Interviewer: The chemical problem here is a surface that mixes greasy side chains, charges of both signs and exposed backbone, so a binder has to cover nonpolar patches without stranding polar groups. The protein is HisF, a subunit of imidazole glycerol phosphate synthase from Lacticaseibacillus casei.

The target sequence is: MLTKRIIPCLDVDHGRVKKGINFVQLKDVGDPVAIAKAYQEQGADELVFLDITATNEARGTLVQTVEAVANQVFMPLTVGGGIQSVADMHALLRAGADKVSLNSAAVADPSLLTAGAEKFGRQAIVAAIDTRWQADQNRYQVTVNGGRTSVDLDAITWAKQAVAAGAGELLVTSMDADGTESGFDLRLHQQLTAAVQVPIIASGGAGSTTDFVQLFTQTTVSAGLAASIFHFGELTVPQVKTALKQAKVAVR

The starting 66-residue minibinder is: MTLEEFFRSLTKEQKELVKELFGFYGLEVDEEGESLEEQVEKKIKELIKNGIRPKNFLERAKYRLR

In silico complex, binder last:
């Protein structure tokens, strides 16, 4: 990777960008097309859409949202949330997604990554891995269901298996760091970049430009992802990129 | 401007960024082979055959380099 990527993540629910204000409430942030265009004007390198809709009727709405966004922006789009089949992947890629992100379904059945990679190319297949530190086992452990369910599976081992199964990129969230705004989980990402050769998108813990500088100077991850700090305007993509350039980190 | 003309105008560093971008679509650019237009046209036909929405490679390259 020649330049590092800054990637806003948009949580989408019934065609609207939402933001959690507690564990049970979502605040409407706005129209995903308008927000995506604003991030394009800021110079975002990619976007991630995470479908957080609670009901099964929402797939058509997500497809329409992806299609509308893809008509207006020119950066790679990754779509995740509830993908359980090759048919789900196909619908989103046909609508205009460039990559699809799989989490719990891939943990349950890694051959889903293989099927996606064979049909669409491994460059379109992202394995999303949520992790939590387990001190009594001295390892990062896989979690699913938004971090609520621990899986008896070493996260580094799973990362290697996901890549071997066909994932072309990993999106790795530290649940320990997520929401803290105290920095990315540098040790997690150091272990992951030592274990696999595919690009890694780091997620969880971003709260300042310094956090991005530390991420890219202390790890070899390819990208940093954040959601609420960008949506709130606490940080802008240009502010992050200015700090990175001052620290001699290659960004566009 | 054609994609080939645009690509030839780039610095070495910019060409590497564009080649990396095209790799997202499974296109490993071969500067010694077919023209870039031919390589992209083949990739677009492959994407359509596989049910993937066609990409505007020139506009995406321009955005990556902004």
């Amino acid at each position: 990777m020649l330049t590092k990527r800054i990637i806003p993540c948009l949580d989408v629910d019934h065609g609207r960008v939402k933001k959690g204000i507690n564990f049970v409430q979502l605040k409407d942030v706005g129209d995903p097309v308008a927000i995506a265009k604003a991030y394009q004007e800021q110079g975002a390198d990619e976007l991630v859409f995470l479908d957080i809709t609670a009901t099964n009727e929402a797939r058509g709405t997500l497809v329409q949202t992806v299609e509308a966004v893809a008509n207006q922006v020119f950066m790679p789009l990754t779509v995740g949330g509830g993908i359980q089949s090759v048919a789900d992947m196909h619908a989103l890629l046909r609508a205009g997604a460039d990559k699809v992100s799989l989490n719990s379904a891939a943990v349950a059945d890694p051959s889903l990554l293989t099927a996606g990679a064979e049909k669409f190319g491994r460059q379109a297949i992202v394995a999303a891995i949520d992790t939590r530190w387990q001190a009594d086992q001295n390892r990062y452990q896989v979690t699913v269901n938004g971090g609520r369910t621990s899986v008896d599976l070493d996260a580094i081992t799973w990362a290697k298996q996901a890549v071997a199964a066909g994932a072309g990129e990993l999106l790795v969230t530290s649940m320990d760091a997520d929401g803290t705004e105290s920095g990315f989980d540098l040790r997690l990402h150091q272990q992951l970049t030592a274990a696999v050769q595919v690009p890694i998108i780091a997620s969880g813990g971003a709260g300042s430009t310094t956090d991005f500088v530390q991420l890219f100077t202390q790890t070899t991850v390819s990208a940093g992802l954040a959601a609420s700090i960008f949506h709130f305007g606490e940080l802008t993509v240009p502010q992050v990129k200015t700090a990175l350039k001052q620290a001699k980190v290659a960004v566009r | 401007m054609t994609l080939e003309e645009f690509f030839r105008s780039l610095t070495k560093e910019q060409k590497e960024l564009v080649k990396e971008l095209f790799g997202f679509y499974g296109l490993e650019v071969d500067e010694e082979g077919e023209s870039l237009e031919e390589q992209v046209e083949k990739k677009i036909k492959e994407l359509i055959k596989n049910g993937i929405r066609p990409k505007n490679f020139l506009e995406r390259a321009k955005y990556r380099l902004r």

What kind of evidence do we have?

Designer: Every structure and every verdict on binding is computed, with nothing measured. Each design is compared with the incumbent, the best one so far.

Interviewer: Start with Arg64Leu, in the binder's fourth helix. Arg64 lies against the target's Arg252, one positive charge beside another.

Designer: The modelled interface deteriorates sharply, and the binder has no reliable placement. Removing a like charge sounds helpful, but arginines can stack their flat ends together, and leucine may be a poor substitute for that contact.

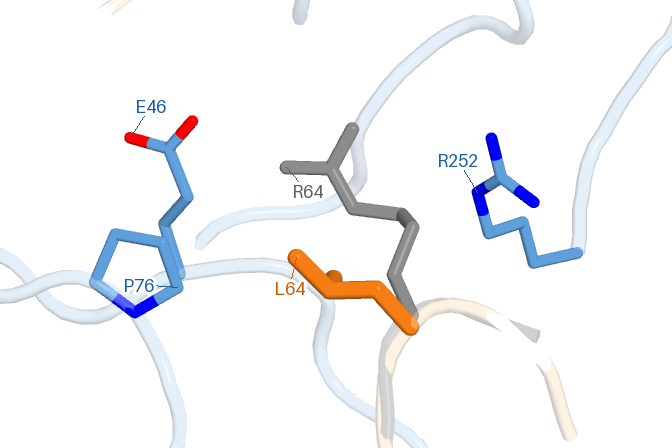
Arg64Leu near target Glu46, Pro76 and Arg252, with the old side chain gray, the new one orange and target residues blue. The close-ups each come from a single predicted structure, whose polar contacts are dashed; a bond that most other predictions lack is treated as absent in the text.

Interviewer: What about Phe24Tyr, in the second helix? The phenylalanine rests on the target's Arg5.

Designer: That is predicted to strengthen binding, and the design becomes the incumbent. Tyr24 keeps the Arg5 contact. An aromatic ring is a good partner for arginine, and the added hydroxyl may suit the polar surroundings, although no new hydrogen bond appears to explain the gain.

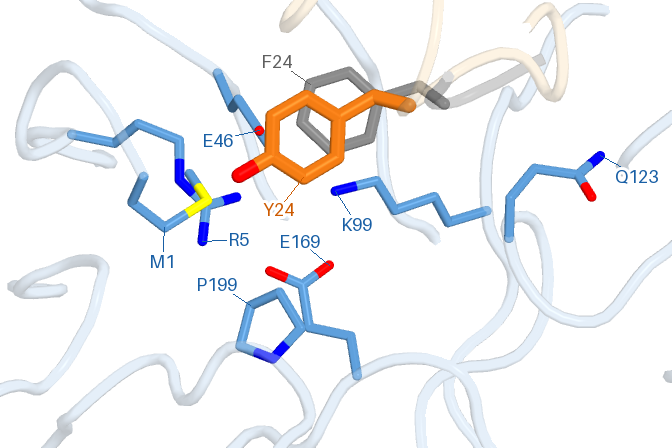
Phe24Tyr with target Arg5, Glu46, Lys99, Glu169 and Pro199.

Interviewer: In the same helix, Leu21 sits against the target's Pro76. How does Leu21Ile fare?

Designer: It is expected to be a much weaker binder, with no dependable pose. Isoleucine is just as greasy but branches next to the backbone, which may fit both the helix and the proline less well.

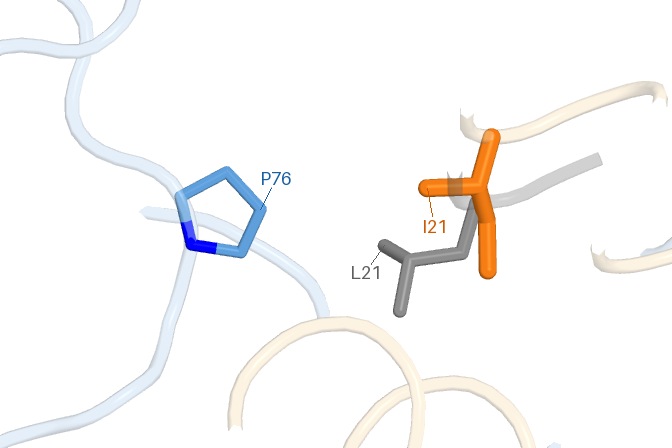
Leu21Ile beside target Pro76.

Interviewer: Next door is Glu20Leu. In the incumbent, Glu20 leans on the target's Leu2.

Designer: The edit is computed to be strongly unfavorable, and the complex no longer settles into a clear arrangement. Pairing leucine with leucine looks natural, but the target's N-terminal loop also offers backbone groups. Glutamate hydrogen-bonds to that backbone in the starting design, an option a hydrocarbon side chain lacks.

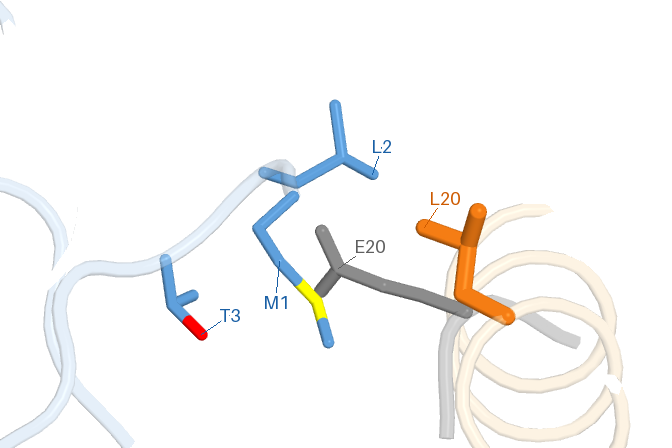
Glu20Leu with target Met1, Leu2 and Thr3.

Interviewer: Then Arg53Asn, in a binder loop. Arg53 lies along the target's Ala70, Arg94 and Gly96, and hydrogen-bonds to Asn71 and the backbone of Ala95. Its own backbone pairs with that of Leu93.

Designer: Predicted binding weakens greatly, and no trustworthy pose emerges. Asparagine can make hydrogen bonds, but it is probably too short to span the groups that arginine ties together.

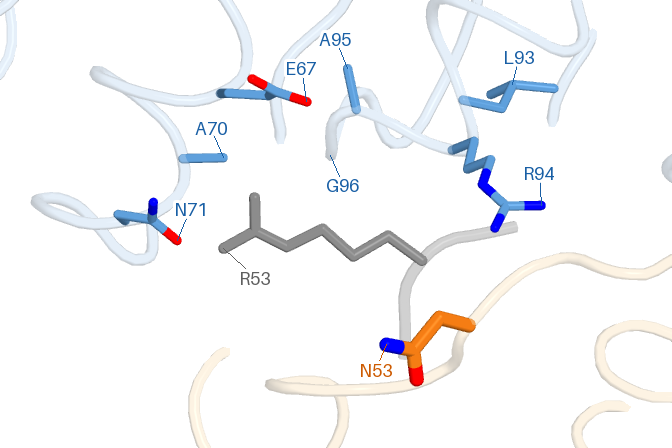
Arg53Asn among target Ala70, Asn71, Leu93, Arg94, Ala95 and Gly96.

Interviewer: Back at the binder glutamate that meets the target's Leu2, what does Glu20Val do?

Designer: The modelled interface deteriorates badly. Val20 only grazes Leu2, and the binder's Tyr63 loses its contact with target Gly43 and its backbone hydrogen bond to Arg252, so the disturbance reaches another helix. With leucine and valine both faring poorly, I infer that this position needs a long side chain with a polar tip.

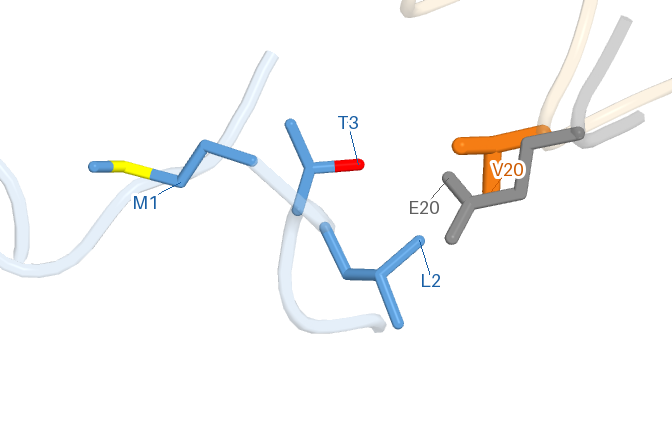
Glu20Val beside target Met1, Leu2 and Thr3.

Interviewer: Consider Ile52Val, in the loop just before Arg53. The isoleucine nestles against the target's Leu93 and Phe120.

Designer: That design is expected to bind far more weakly, and its placement is uncertain. Valine is only one carbon smaller, but that carbon may be what reaches this hydrophobic patch and steadies the loop.

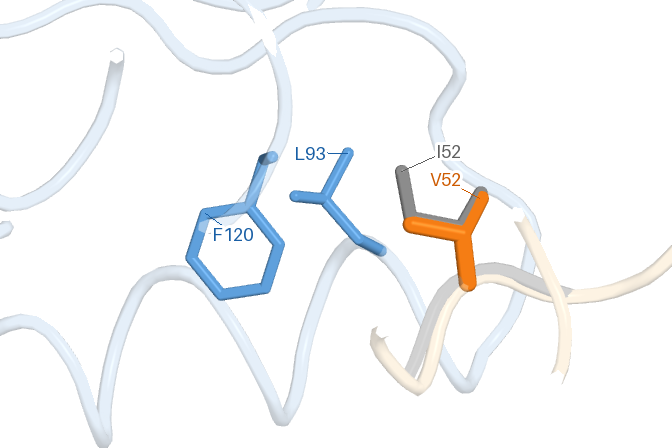
Ile52Val with target Leu93 and Phe120.

Interviewer: And Tyr24Leu, replacing the binder's ring against target Arg5?

Designer: It is predicted to weaken binding. Leu24 gives up Arg5 and merely brushes the target's Glu46, Pro76, Lys99 and Gln123. The binder's Lys55 gains a hydrogen bond to the backbone of target Ala97, without making up the difference. Both phenylalanine and tyrosine engage Arg5, so a flat aromatic face seems to matter. Tyr24 stays.

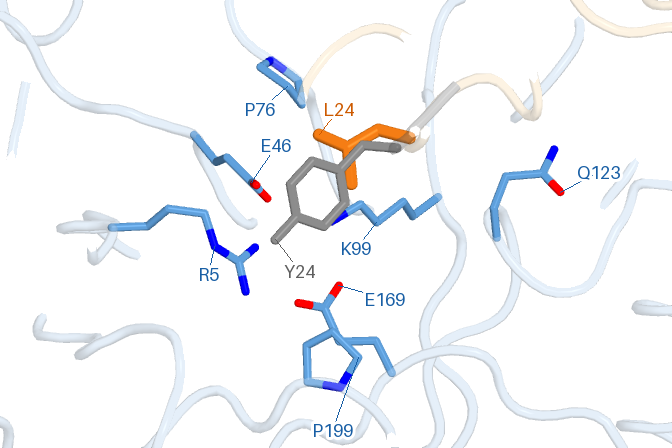
Tyr24Leu with target Arg5, Glu46, Pro76, Lys99 and Gln123.

Interviewer: Arg64Leu comes up again, now with Tyr24 present. In this comparison Arg64 lies against the target's Arg252 and also hydrogen-bonds to Thr3.

Designer: Once more the computed effect is very unfavorable. This time there is a pose to inspect: Leu64 still touches Arg252, but the Thr3 bond is gone. Tyr24 gains contact with target Lys99, while the binder's Leu17, Glu20 and Leu21 lose Thr3, Leu2 and Pro76, respectively. Arginine may help hold the target's N-terminal loop where the second helix can meet it.

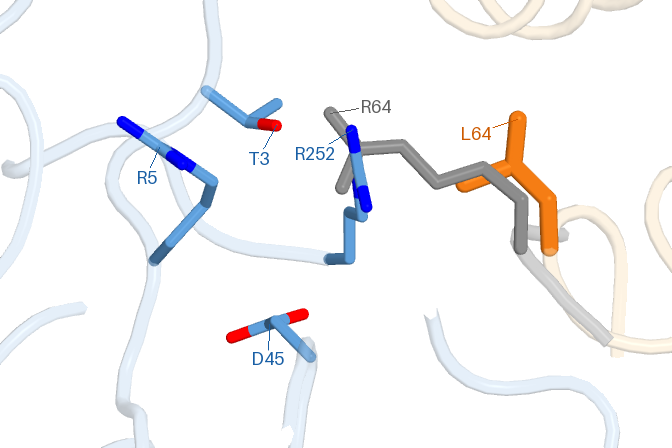
Arg64Leu with target Thr3, Arg5, Asp45 and Arg252.

Interviewer: What happens with Tyr25Arg? This second-helix tyrosine covers the target's Pro76 and Asp98.

Designer: A much weaker binder is expected, with no convincing docking arrangement. Arginine could in principle pair with the aspartate, but the binder's Lys55 and Arg60 already do so in the starting design. The edit probably crowds in more positive charge while sacrificing a ring that suits the proline.

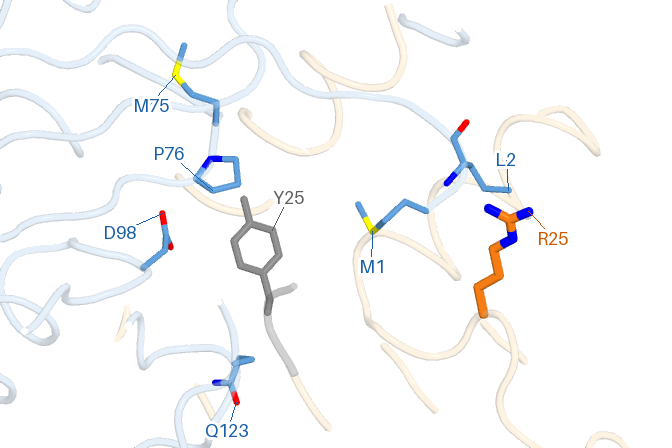
Tyr25Arg laid onto the incumbent's pose, with target Met75, Pro76, Asp98 and Gln123.

Interviewer: Now Leu47Asp, in the binder's third helix. Leu47 has no persistent contact with the target.

Designer: The modelled interface improves, so Asp47 joins Tyr24 in the new incumbent. The aspartate makes no lasting target contact either, though the binder's Lys55 now settles against target Asp98. The effect may be indirect, perhaps through the positioning of the following loop, but the contacts do not establish a cause.

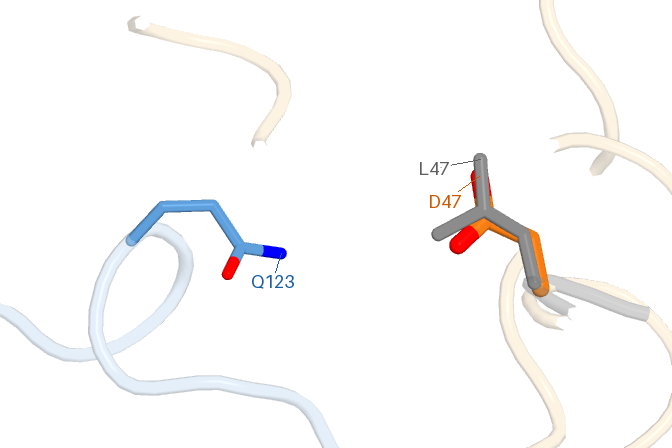
Leu47Asp with target Gln123.

Interviewer: Take Arg64Gly, which removes the binder side chain lying beside the target's like-charged Arg252.

Designer: It is predicted to weaken binding severely, leaving the pose unresolved. Glycine offers no side-chain contact and tends to loosen helices. Since leucine also fares badly here, arginine's reach and polar end seem to be worth more than any repulsion costs.

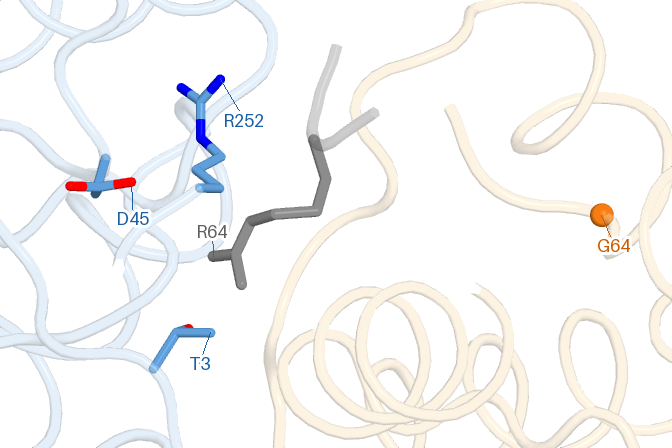
Arg64Gly laid onto the incumbent's pose, with target Thr3, Asp45 and Arg252.

Interviewer: How about Arg53Ala? That trims the binder arginine bridging the target's Ala70 and Asn71 to the stretch from Leu93 to Gly96.

Designer: The calculation finds it highly unfavorable and cannot place the binder with confidence. Alanine could still make the backbone hydrogen bond to Leu93, so that bond alone is apparently not enough.

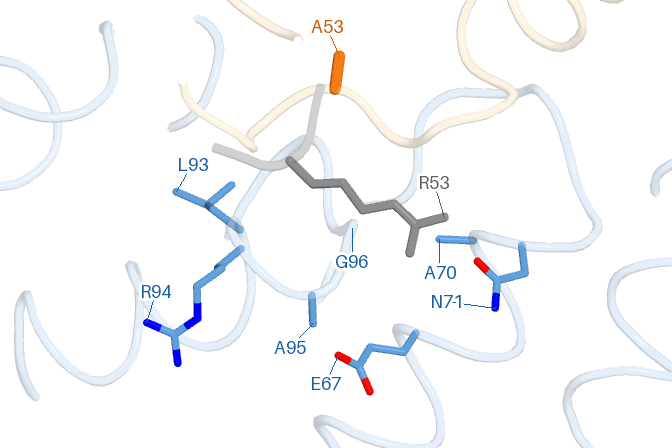
Arg53Ala laid onto the incumbent's pose, with target Ala70, Asn71, Leu93, Arg94, Ala95 and Gly96.

Interviewer: Gly26His adds a side chain in the loop after the binder's second helix. The glycine only skims the target's Gln123.

Designer: The modelled interface deteriorates a great deal. His26 does press against Gln123 and hydrogen-bond to it, but the binder's Lys55 no longer rests on target Asp98. Glycine may allow a turn that histidine strains, or the added bulk may shift the binder. A new hydrogen bond need not be a net gain.

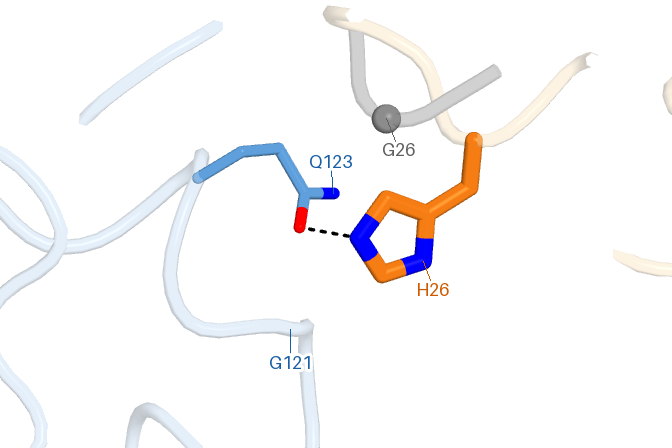
Gly26His with target Gly121 and Gln123.

Interviewer: With Arg53Glu, the charge reverses on the binder residue that touches the target's Ala70, Arg94 and Gly96 and bonds to Asn71, Leu93 and Ala95.

Designer: Expected binding is far weaker, and no credible pose is found. Glutamate might seem a partner for Arg94, but it cannot donate hydrogen bonds to a backbone carbonyl as arginine can. Asparagine, alanine and glutamate all lack arginine's combination of length and a positive, donor-rich tip, which is the likely common cause.

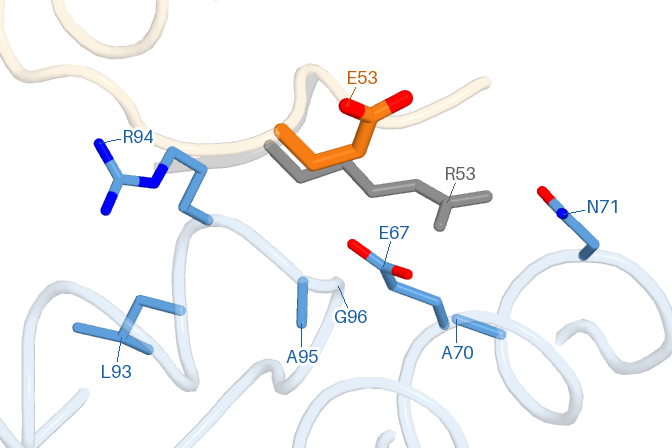
Arg53Glu among target Glu67, Ala70, Asn71, Arg94, Ala95 and Gly96.

Interviewer: What of Tyr25Thr, at the binder ring that spans the target's Pro76 and Asp98?

Designer: That is computed to be very unfavorable. Thr25 loses both contacts and makes only a glancing one with target Gln123, while the binder's Glu20 comes away from Leu2. Neither a small hydroxyl-bearing residue nor a long charged one replaces tyrosine, which suggests that the broad ring matters.

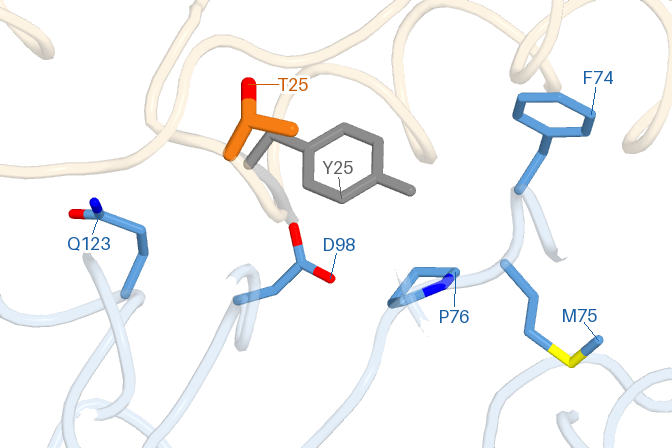
Tyr25Thr with target Phe74, Met75, Pro76, Asp98 and Gln123.

Interviewer: And Arg66His, at the binder's C-terminus? Arg66 hydrogen-bonds to the backbone of the target's Gln40 and Glu41.

Designer: The edit is predicted to weaken binding. His66 loses those bonds and has just a faint contact with target Arg252. Being shorter and mostly uncharged, histidine is probably less able to reach and satisfy the backbone at the end of that target helix.

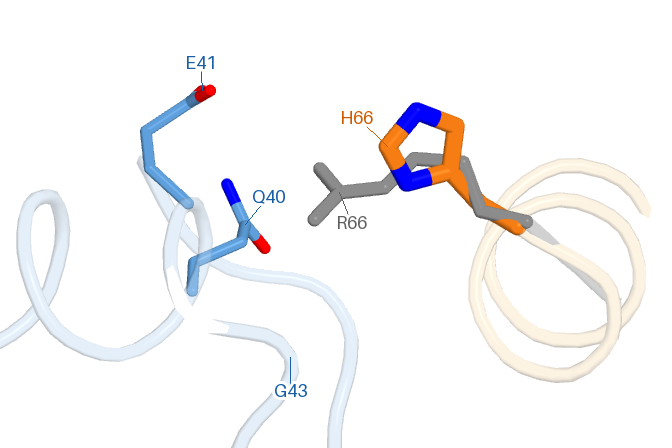
Arg66His with target Gln40, Glu41 and Gly43.

Interviewer: Which design comes out best overall?

Designer: The one carrying Phe24Tyr and Leu47Asp. It is expected to be a much stronger binder than the start, and its interface is modelled with confidence.

Its sequence is: MTLEEFFRSLTKEQKELVKELFGYYGLEVDEEGESLEEQVEKKIKEDIKNGIRPKNFLERAKYRLR

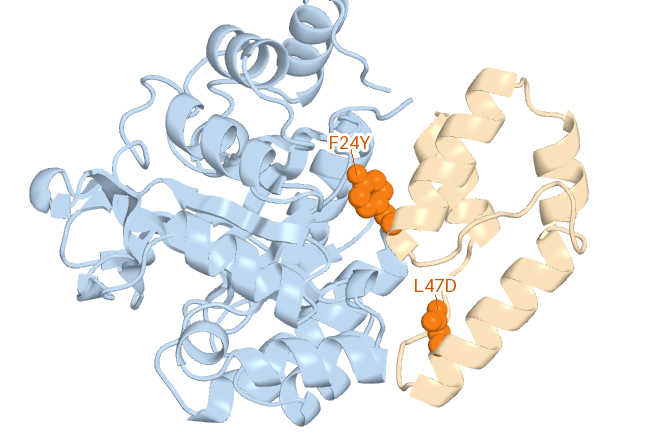
The final complex, with the target pale blue, the binder pale orange and the side chains that differ from the start as orange spheres.

Interviewer: So what does this target want from a binder?

Designer: In the binder's second helix, the predictions favor aromatic rings: Tyr24 against target Arg5 and Pro199, and Tyr25 over Pro76 and Asp98. They also favor Leu21 on Pro76, and a long polar Glu20, which in the final model touches Leu2 and hydrogen-bonds to Thr3. In the binder's loop, they favor the full length of Ile52 against Phe120, and Arg53 to link Asn71 with the backbone around Ala95.

Toward the binder's C-terminus, arginine is preferred at 64, beside target Arg252, and at 66, by the backbone of Gln40 and Glu41. The binder's Tyr63 lies among Gln40, Gly43, Phe74, Met75 and Arg252, its Glu59 and Arg60 flank Phe74, and its Lys55 and Arg60 form salt bridges with Asp98. Those roles come from the model alone, since no edit tests them. Away from direct contact, aspartate is favored over leucine at binder position 47.

The predictions argue against shortening the interface arginines, giving up the rings, making position 20 greasy or adding bulk at Gly26. Even swaps as mild as leucine to isoleucine at 21, or isoleucine to valine at 52, carry a large predicted cost.